Designing a minibinder against the periostin FAS1 domain

The target is a FAS1 domain of mouse periostin, a secreted protein of the extracellular matrix.

Target sequence: EKSLHDKLRQDKRFSIFLSLLEAADLKDLLTQPGDWTLFAPTNDAFKGMTSEERELLIGDKNALQNIILYHLTPGVYIGKGFEPGVTNILKTTQGSKIYLKGVNETLLVNELKSKESDIMTTNGVIHVVDKLL

Starting design, an 85-residue helical minibinder: QSDLEFMLMFLKIAQKAFEKKKSPTDQYENTILQIGLAEYIRDWIKENNKNGDPKLEKELKDIEKYLEILYKLEKELAKIIDEMN

A model of the two together, with the target as the first chain:
Amino acid sequence: EKSLHDKLRQDKRFSIFLSLLEAADLKDLLTQPGDWTLFAPTNDAFKGMTSEERELLIGDKNALQNIILYHLTPGVYIGKGFEPGVTNILKTTQGSKIYLKGVNETLLVNELKSKESDIMTTNGVIHVVDKLL
Amino acid sequence: QSDLEFMLMFLKIAQKAFEKKKSPTDQYENTILQIGLAEYIRDWIKENNKNGDPKLEKELKDIEKYLEILYKLEKELAKIIDEMN
Repeated sequence: EKSLHDKLRQDKRFSIFLSLLEAADLKDLLTQPGDWTLFAPTNDAFKGMTSEERELLIGDKNALQNIILYHLTPGVYIGKGFEPGVTNILKTTQGSKIYLKGVNETLLVNELKSKESDIMTTNGVIHVVDKLL
Repeated sequence: QSDLEFMLMFLKIAQKAFEKKKSPTDQYENTILQIGLAEYIRDWIKENNKNGDPKLEKELKDIEKYLEILYKLEKELAKIIDEMN
């Protein structure tokens, strides 16, 4: 019964990401019907960012929107459904490619280990990352 | 490049967005967001201020005081929303 948005709202780990959605006027993005894959960055993903990275997040709304949209891919891609060790290339909502690989029950996203994967929702699946993609 | 300054910026963004909210439901959702951010900042300061830096102690005090305001606001908005239904 919980959408992508509902799942993130109930978990404090995603409060920064939700604030970015609001700042980017993309608040409704995660309630849209369909079948989506969201790579949800935790608050820890925003630690240790360079000055340049921080300026992209806060100084340019279009850049922020593109960063957010890179974390969303049309279609439901369950990490357990990938052939182990095979890199799968997907096109994000932002338009650039994202690389997924399942290894030993862990989903790698652009070679980064997901912290948690295959969180099912009413309109998609969430994979949790600790780095901004 | 202070992680604390960066986290406080997100809280400020949410605070400014609250000022533009018109419905109690939208205000409530924003309040929940602010609570999450503020609790994360509070916990981060507690974990990262073992040496008792006076500036971090002041920020901790300010965030804890703000959390008290947010918790009260959350309760009042929840009551208003319940009365609408």

The site on the target is mostly helical. It combines hydrophobic residues (Ile16, Leu18, Leu20, Phe46, Met49, Leu57, Ile58) with polar ones (Ser15, Ser19, Asn43) and charged ones such as Arg9, Glu22, Lys27, Asp44 and Arg54. The binder meets it mainly with its first two helices. All structures and binding effects here come from computation, not measurement. Each trial makes replacements in the best design so far and is compared with it.

Trial 1. With Asp3Thr, Phe10Leu and Tyr40Met, computed binding goes down. In the starting design, binder Asp3 forms a salt bridge with target Arg54, Phe10 rests against target Ile16 and Leu20, and Tyr40 hydrogen-bonds to target Asp44. The variant cannot be placed reliably on the target. Losing a charge and two aromatic rings could explain this, but their effects cannot be separated.

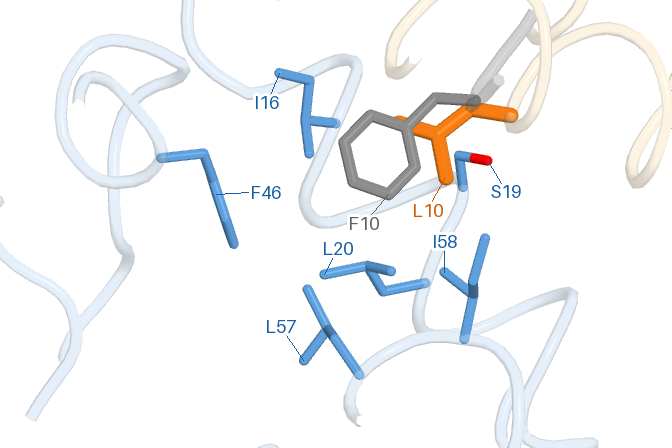
Phe10Leu with target Ile16, Leu20 and Phe46; in close-ups the old side chain is gray, the new one orange and the target's residues blue. Each close-up shows one of several predicted models, with close polar atoms joined by dashes; the text follows the consensus of the predictions, so the two can differ.

Trial 2. Asp26Trp is computed to be unfavorable. Asp26, in the binder's second helix, has no lasting contact with the target, and the variant's binding mode is uncertain, so the contacts do not explain the result.

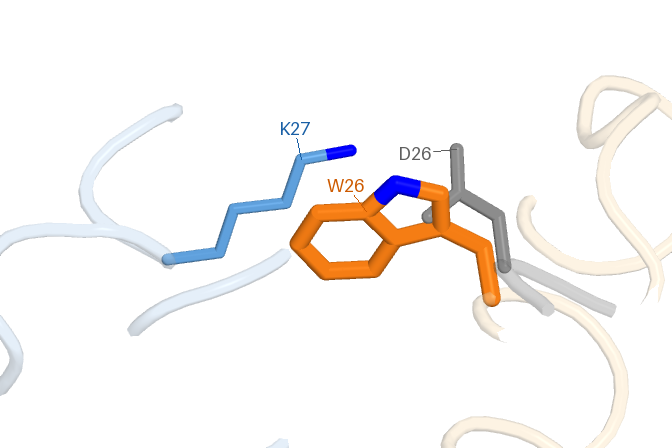
Asp26Trp, shown with target Lys27.

Trial 3. Predicted affinity is higher with Gln1Met. The binder's first residue keeps its backbone hydrogen bond to target Arg54 and adds one to target Ser51. Binder Phe10 gains contact with target Ser19, while binder Asp3 loses its hydrogen bond to the backbone of target Gly48. Since the new bond uses the binder's backbone, methionine may help by changing how the terminus lies. Gln1Met is carried forward.

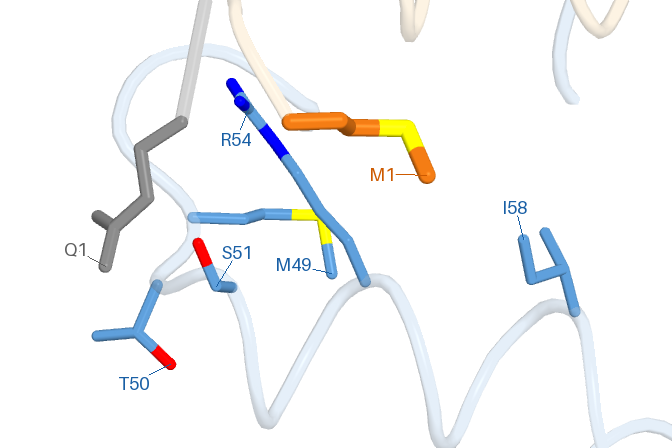
Gln1Met with target Ser51, Arg54 and Ile58.

Trial 4. Tyr40Asp is predicted to diminish binding slightly. The tyrosine, in the binder's second helix, lies against target Asn43 and hydrogen-bonds to target Asp44, whereas aspartate only grazes Asn43. A short, negative side chain is probably a poorer partner for an acidic patch. The contacts of binder Met1 also shift, and tyrosine stays.

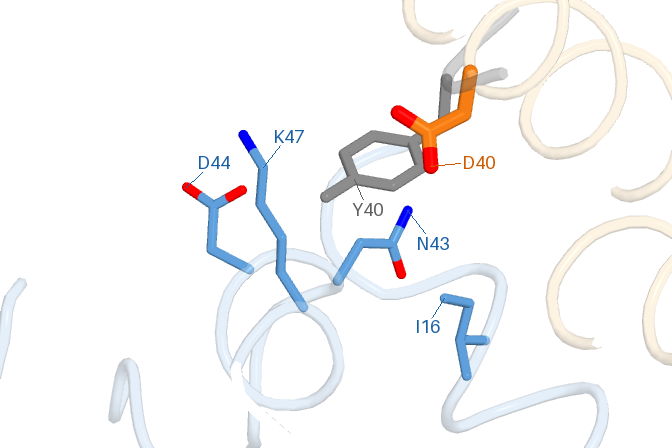
Tyr40Asp with target Asn43, Asp44 and Lys47.

Trial 5. Phe6Val sends computed binding sharply down. Phe6, in the binder's first helix, presses against target Met49 and Arg54, and with valine no dependable bound structure emerges. Valine presumably cannot fill the space left by the ring, and its beta-branched side chain is also less suited to a helix.

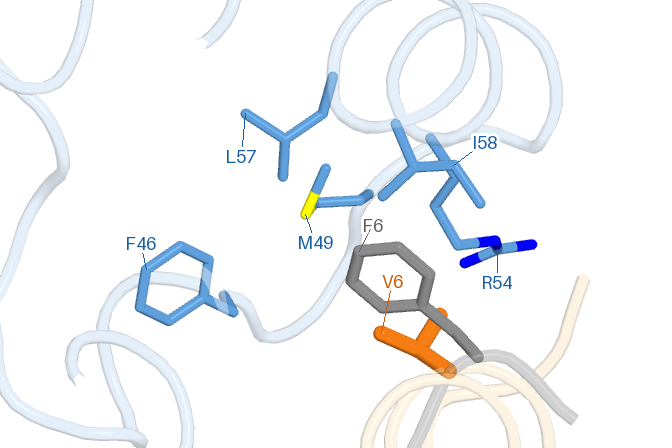
Phe6Val among target Phe46, Met49, Arg54 and Leu57.

Trial 6. Together, Met1Glu, Ser2Gln and Lys21Arg are predicted to destabilize the complex. Binder Glu1 lacks the backbone hydrogen bonds that methionine makes to target Ser51 and Arg54, although Gln2 preserves its own to Arg54. In the loop after the binder's first helix, Arg21 keeps the salt bridge to target Glu22 but now touches the nearby, likewise positive target Lys27. Either the looser terminus or charge repulsion could be responsible.

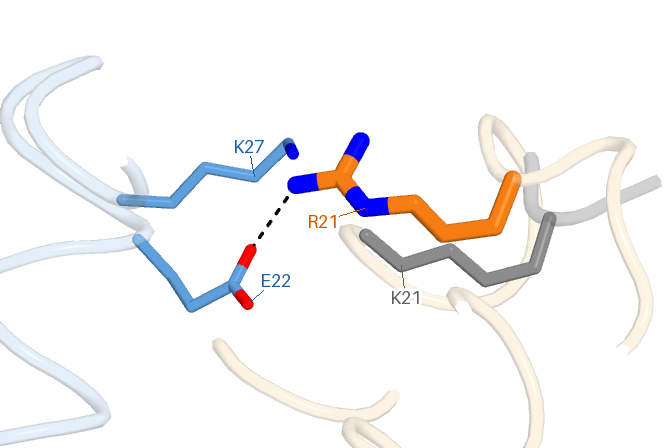
Lys21Arg with target Glu22 and Lys27.

Trial 7. With Ile32Glu, predicted affinity is much higher. Isoleucine at this position in the binder's second helix hardly reaches target Arg9, while glutamate forms a salt bridge with it. The likely benefit is that an underused hydrophobic group gives way to a complementary charge. Binder Tyr40 also gains contact with target Ile16, although the contacts gained in trial 3 disappear. Ile32Glu joins Gln1Met in the best design so far.

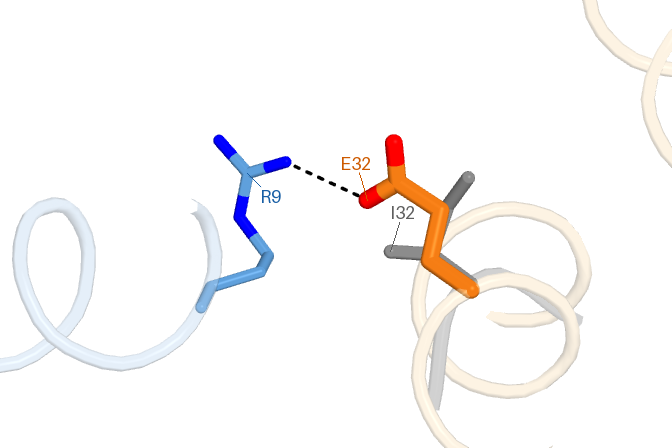
Ile32Glu, shown with target Arg9.

Trial 8. Tyr66Arg lowers predicted affinity. This position is in the binder's third helix, and neither side chain steadily engages the target. Elsewhere, binder Tyr40 loses contact with target Ile16 while other contacts return. The interface offers no clear explanation, and the effect may act through the binder's own fold.

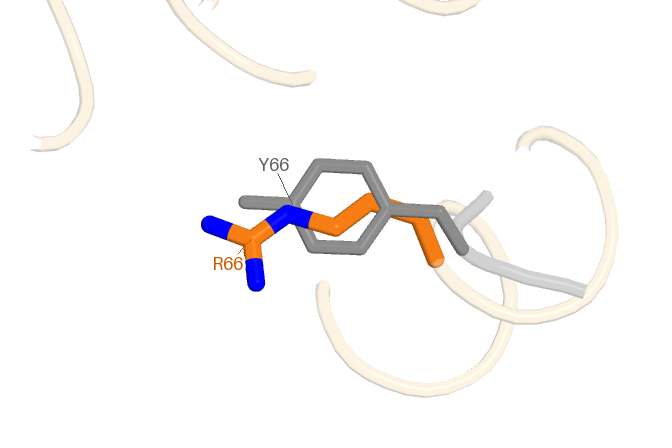
Tyr66Arg, with no target residue close enough to be drawn.

Trial 9. The combination of Phe6Ile, Glu32Ser and Ile69Asp is computed to be highly unfavorable. It removes the ring that contacts target Met49, Arg54, Leu57 and Ile58, as well as the charge that pairs with target Arg9. Ile69, in the binder's third helix, has no regular partner on the target. The variant cannot be positioned with confidence. The result agrees with trials 5 and 7, but cannot be assigned to one replacement.

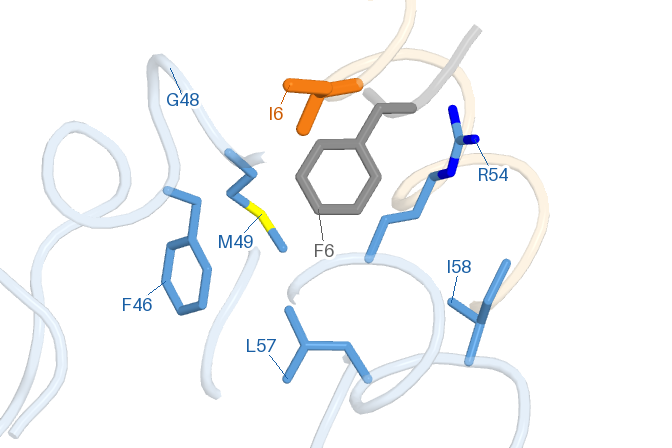
Phe6Ile among target Met49, Arg54, Leu57 and Ile58.

Trial 10. Met9Glu, Gly36Leu and Glu47Lys are predicted to diminish binding greatly. Beforehand, binder Met9 lies against target Ile58, Gly36 just brushes target Lys12 and Ser15, and Glu47 makes no steady contact. The new arrangement is unreliable, so any reason is tentative: glutamate may suit a hydrophobic neighbor poorly, or leucine may crowd a place where the helix runs close to the target.

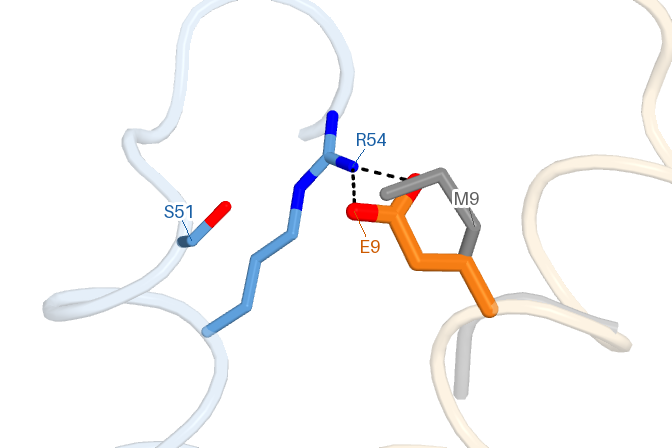
Met9Glu with target Ser51 and Arg54, the old binder laid onto the new pose.

Trial 11. Computed binding goes far down with Met1Gln, Leu37Ser and Tyr40His. The first replacement undoes trial 3. The others alter the binder's second helix, where Leu37 covers target Ser15 and Ile16, and Tyr40 contacts target Ile16, Asn43 and Asp44. No trustworthy model of the complex results. Smaller, more polar side chains may leave Ile16 poorly covered.

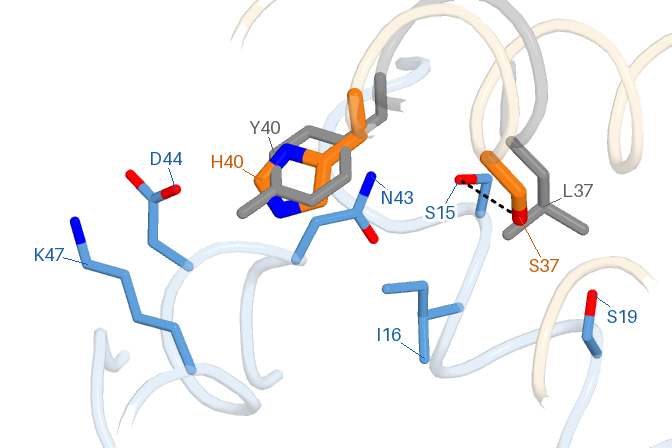
Tyr40His and Leu37Ser with target Ser15, Ile16, Asn43 and Asp44.

Trial 12. Ile13Gly leaves predicted affinity about the same. The isoleucine, in the binder's first helix, touches target Ala23, and glycine gives up that contact. Binder Phe6 and Phe10 also lose some contacts, while the binder's first three residues gain others with target Ser51 and Arg54. The Ala23 contact appears dispensable, or its loss is offset. The replacement is not kept.

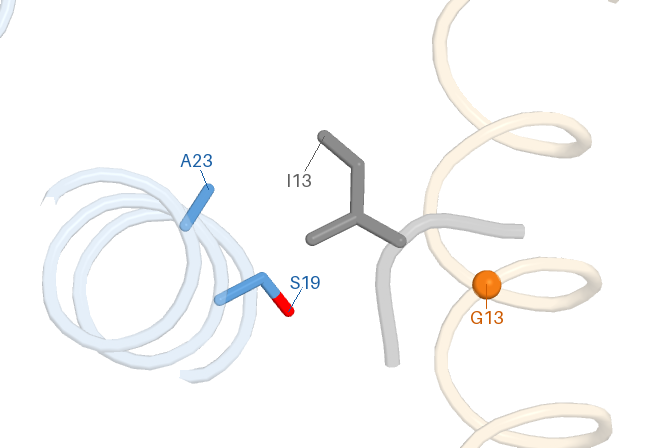
Ile13Gly with target Ser19 and Ala23.

Trial 13. Leu33Ser is predicted to destabilize the complex severely. Leucine, in the binder's second helix, fits against target Ser15 and Leu18, which serine scarcely reaches. The first helix also loses contacts with target Ser19, Ala23 and Leu57, despite gains at the binder's terminus. Because this replacement comes alone, it is good evidence that position 33 benefits from nonpolar bulk.

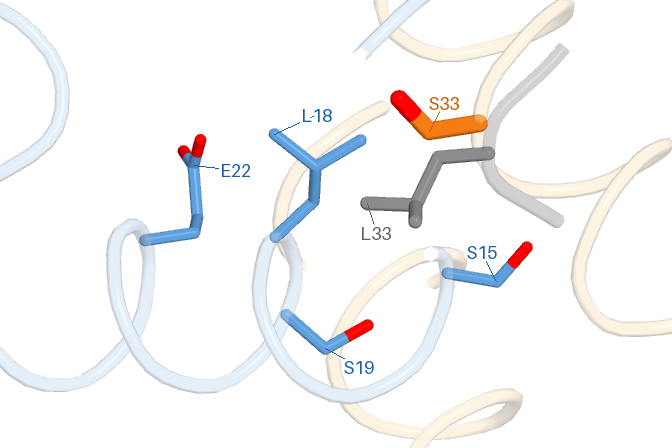
Leu33Ser with target Ser15, Leu18 and Ser19.

Trial 14. Predicted affinity is lower with Met9Phe, Glu29Trp and Leu37Tyr. Binder Phe9 still meets target Ile58. Trp29 lies against target Arg9 and Gln10 but cannot reproduce glutamate's salt bridge to Arg9. Tyr37 hydrogen-bonds to target Ser19 and the backbone of target Ser15, yet loses leucine's contact with target Ile16. The new hydrogen bonds may not repay the lost charge pair and hydrophobic contact, since polar groups must shed water to form them.

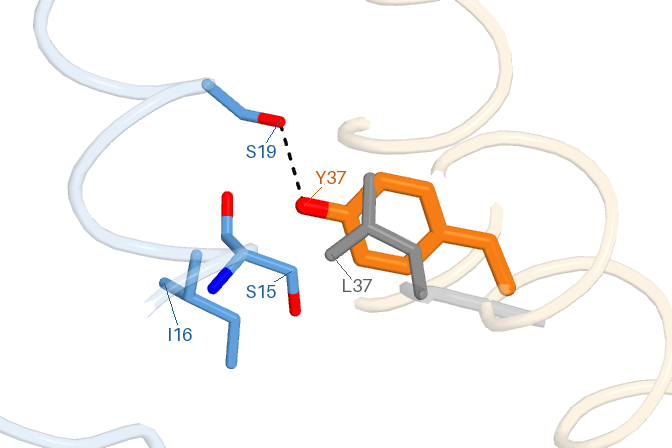
Leu37Tyr with target Ser15, Ile16 and Ser19.

Trial 15. Glu32Ile, Leu33Val and Leu37Phe are computed to be strongly unfavorable. Reverting binder position 32 removes the charge that pairs with target Arg9, while the leucines covering target Ser15, Ile16 and Leu18 become one smaller and one larger residue. The bound geometry is too uncertain to read. Trial 7 suggests that the reversion alone is costly, so valine and phenylalanine cannot be judged separately.

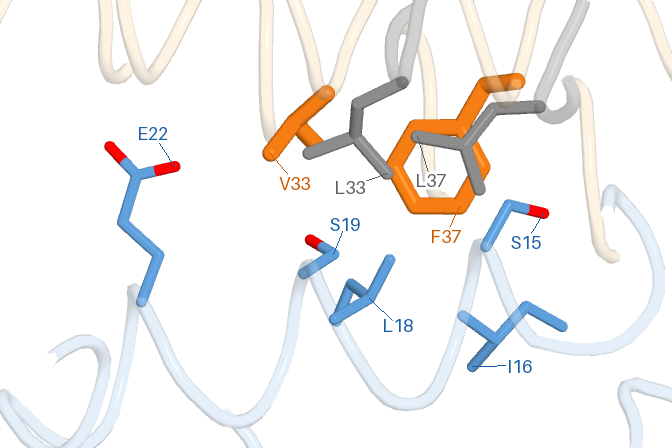
Leu37Phe and Leu33Val with target Ser15, Ile16, Leu18 and Ser19.

Trial 16. With Leu33Ile, computed binding is essentially unchanged. Isoleucine keeps the contact with target Leu18 but not with target Ser15, and small gains and losses occur elsewhere. Set beside serine in trial 13, this suggests that size and hydrophobicity matter more here than exact branching. The best design so far keeps leucine.

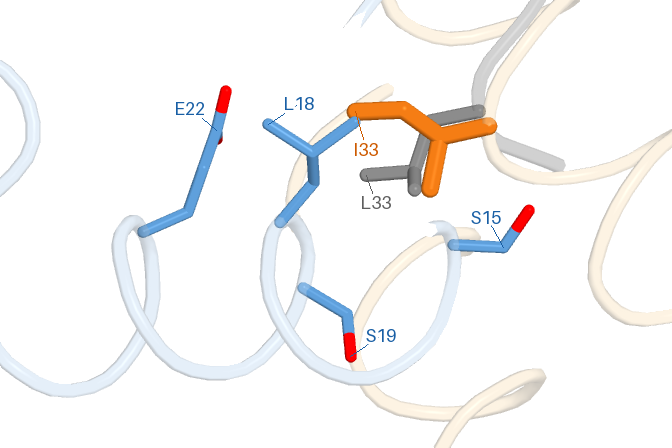
Leu33Ile with target Ser15, Leu18 and Ser19.

Trial 17. Met9Ser, Leu33Ile and Leu37Ile are predicted to boost binding greatly. Binder Ser9 still touches target Ile58, Ile33 contacts target Leu18 and now Ser19 rather than Ser15, and Ile37 retains target Ser15 and Ile16. Binder Phe6 and Phe10 both reach target Phe46, and binder Glu29 hydrogen-bonds to target His5, although the first helix loses contacts with target Ser19 and Ala23. The reshaped surface may let the two rings settle deeper. Leu33Ile is neutral alone, so the gain presumably needs one or both of the other replacements. All three are kept.

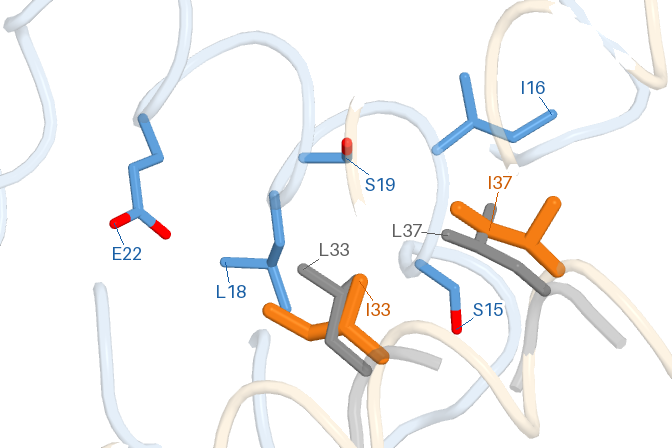
Leu33Ile and Leu37Ile with target Ser15, Ile16, Leu18 and Ser19.

The best design overall is that of trial 17, carrying Gln1Met, Met9Ser, Ile32Glu, Leu33Ile and Leu37Ile. Its predicted affinity is much higher than that of the starting design, and its interface is modelled with confidence.

Final sequence: MSDLEFMLSFLKIAQKAFEKKKSPTDQYENTEIQIGIAEYIRDWIKENNKNGDPKLEKELKDIEKYLEILYKLEKELAKIIDEMN

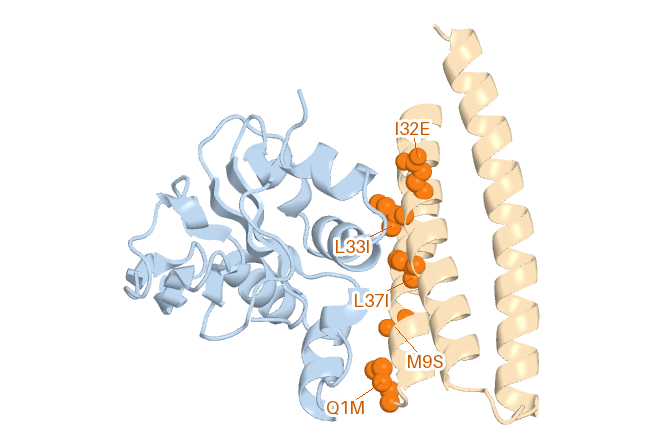
The whole final complex, with the target pale blue, the binder pale orange and the side chains that differ from the start as orange spheres.

For this target, the predictions favor a hydrophobic center bordered by complementary charges. On the binder's first helix, Phe6 and Phe10 together cover target Ile16, Leu20, Phe46, Met49, Leu57 and Ile58. The case for a large ring is clearest at position 6, which is tested alone, while a small serine is accommodated at position 9. On the second helix, leucine or isoleucine at positions 33 and 37 suits the surface around target Ser15, Ile16 and Leu18, and tyrosine at position 40 is modestly preferred to aspartate beside target Asp44.

Around that center, the predictions most clearly favor glutamate at binder position 32, facing target Arg9. The final model also pairs binder Asp3, Lys21 and Glu29 with target Arg54, Glu22 and Lys27, respectively, and methionine is favored at the binder's first position. The predictions argue against valine at position 6, serine at 33, and giving up the charge at 32. They also caution against assuming that positions without target contacts, such as binder 26 and 66, can be replaced freely.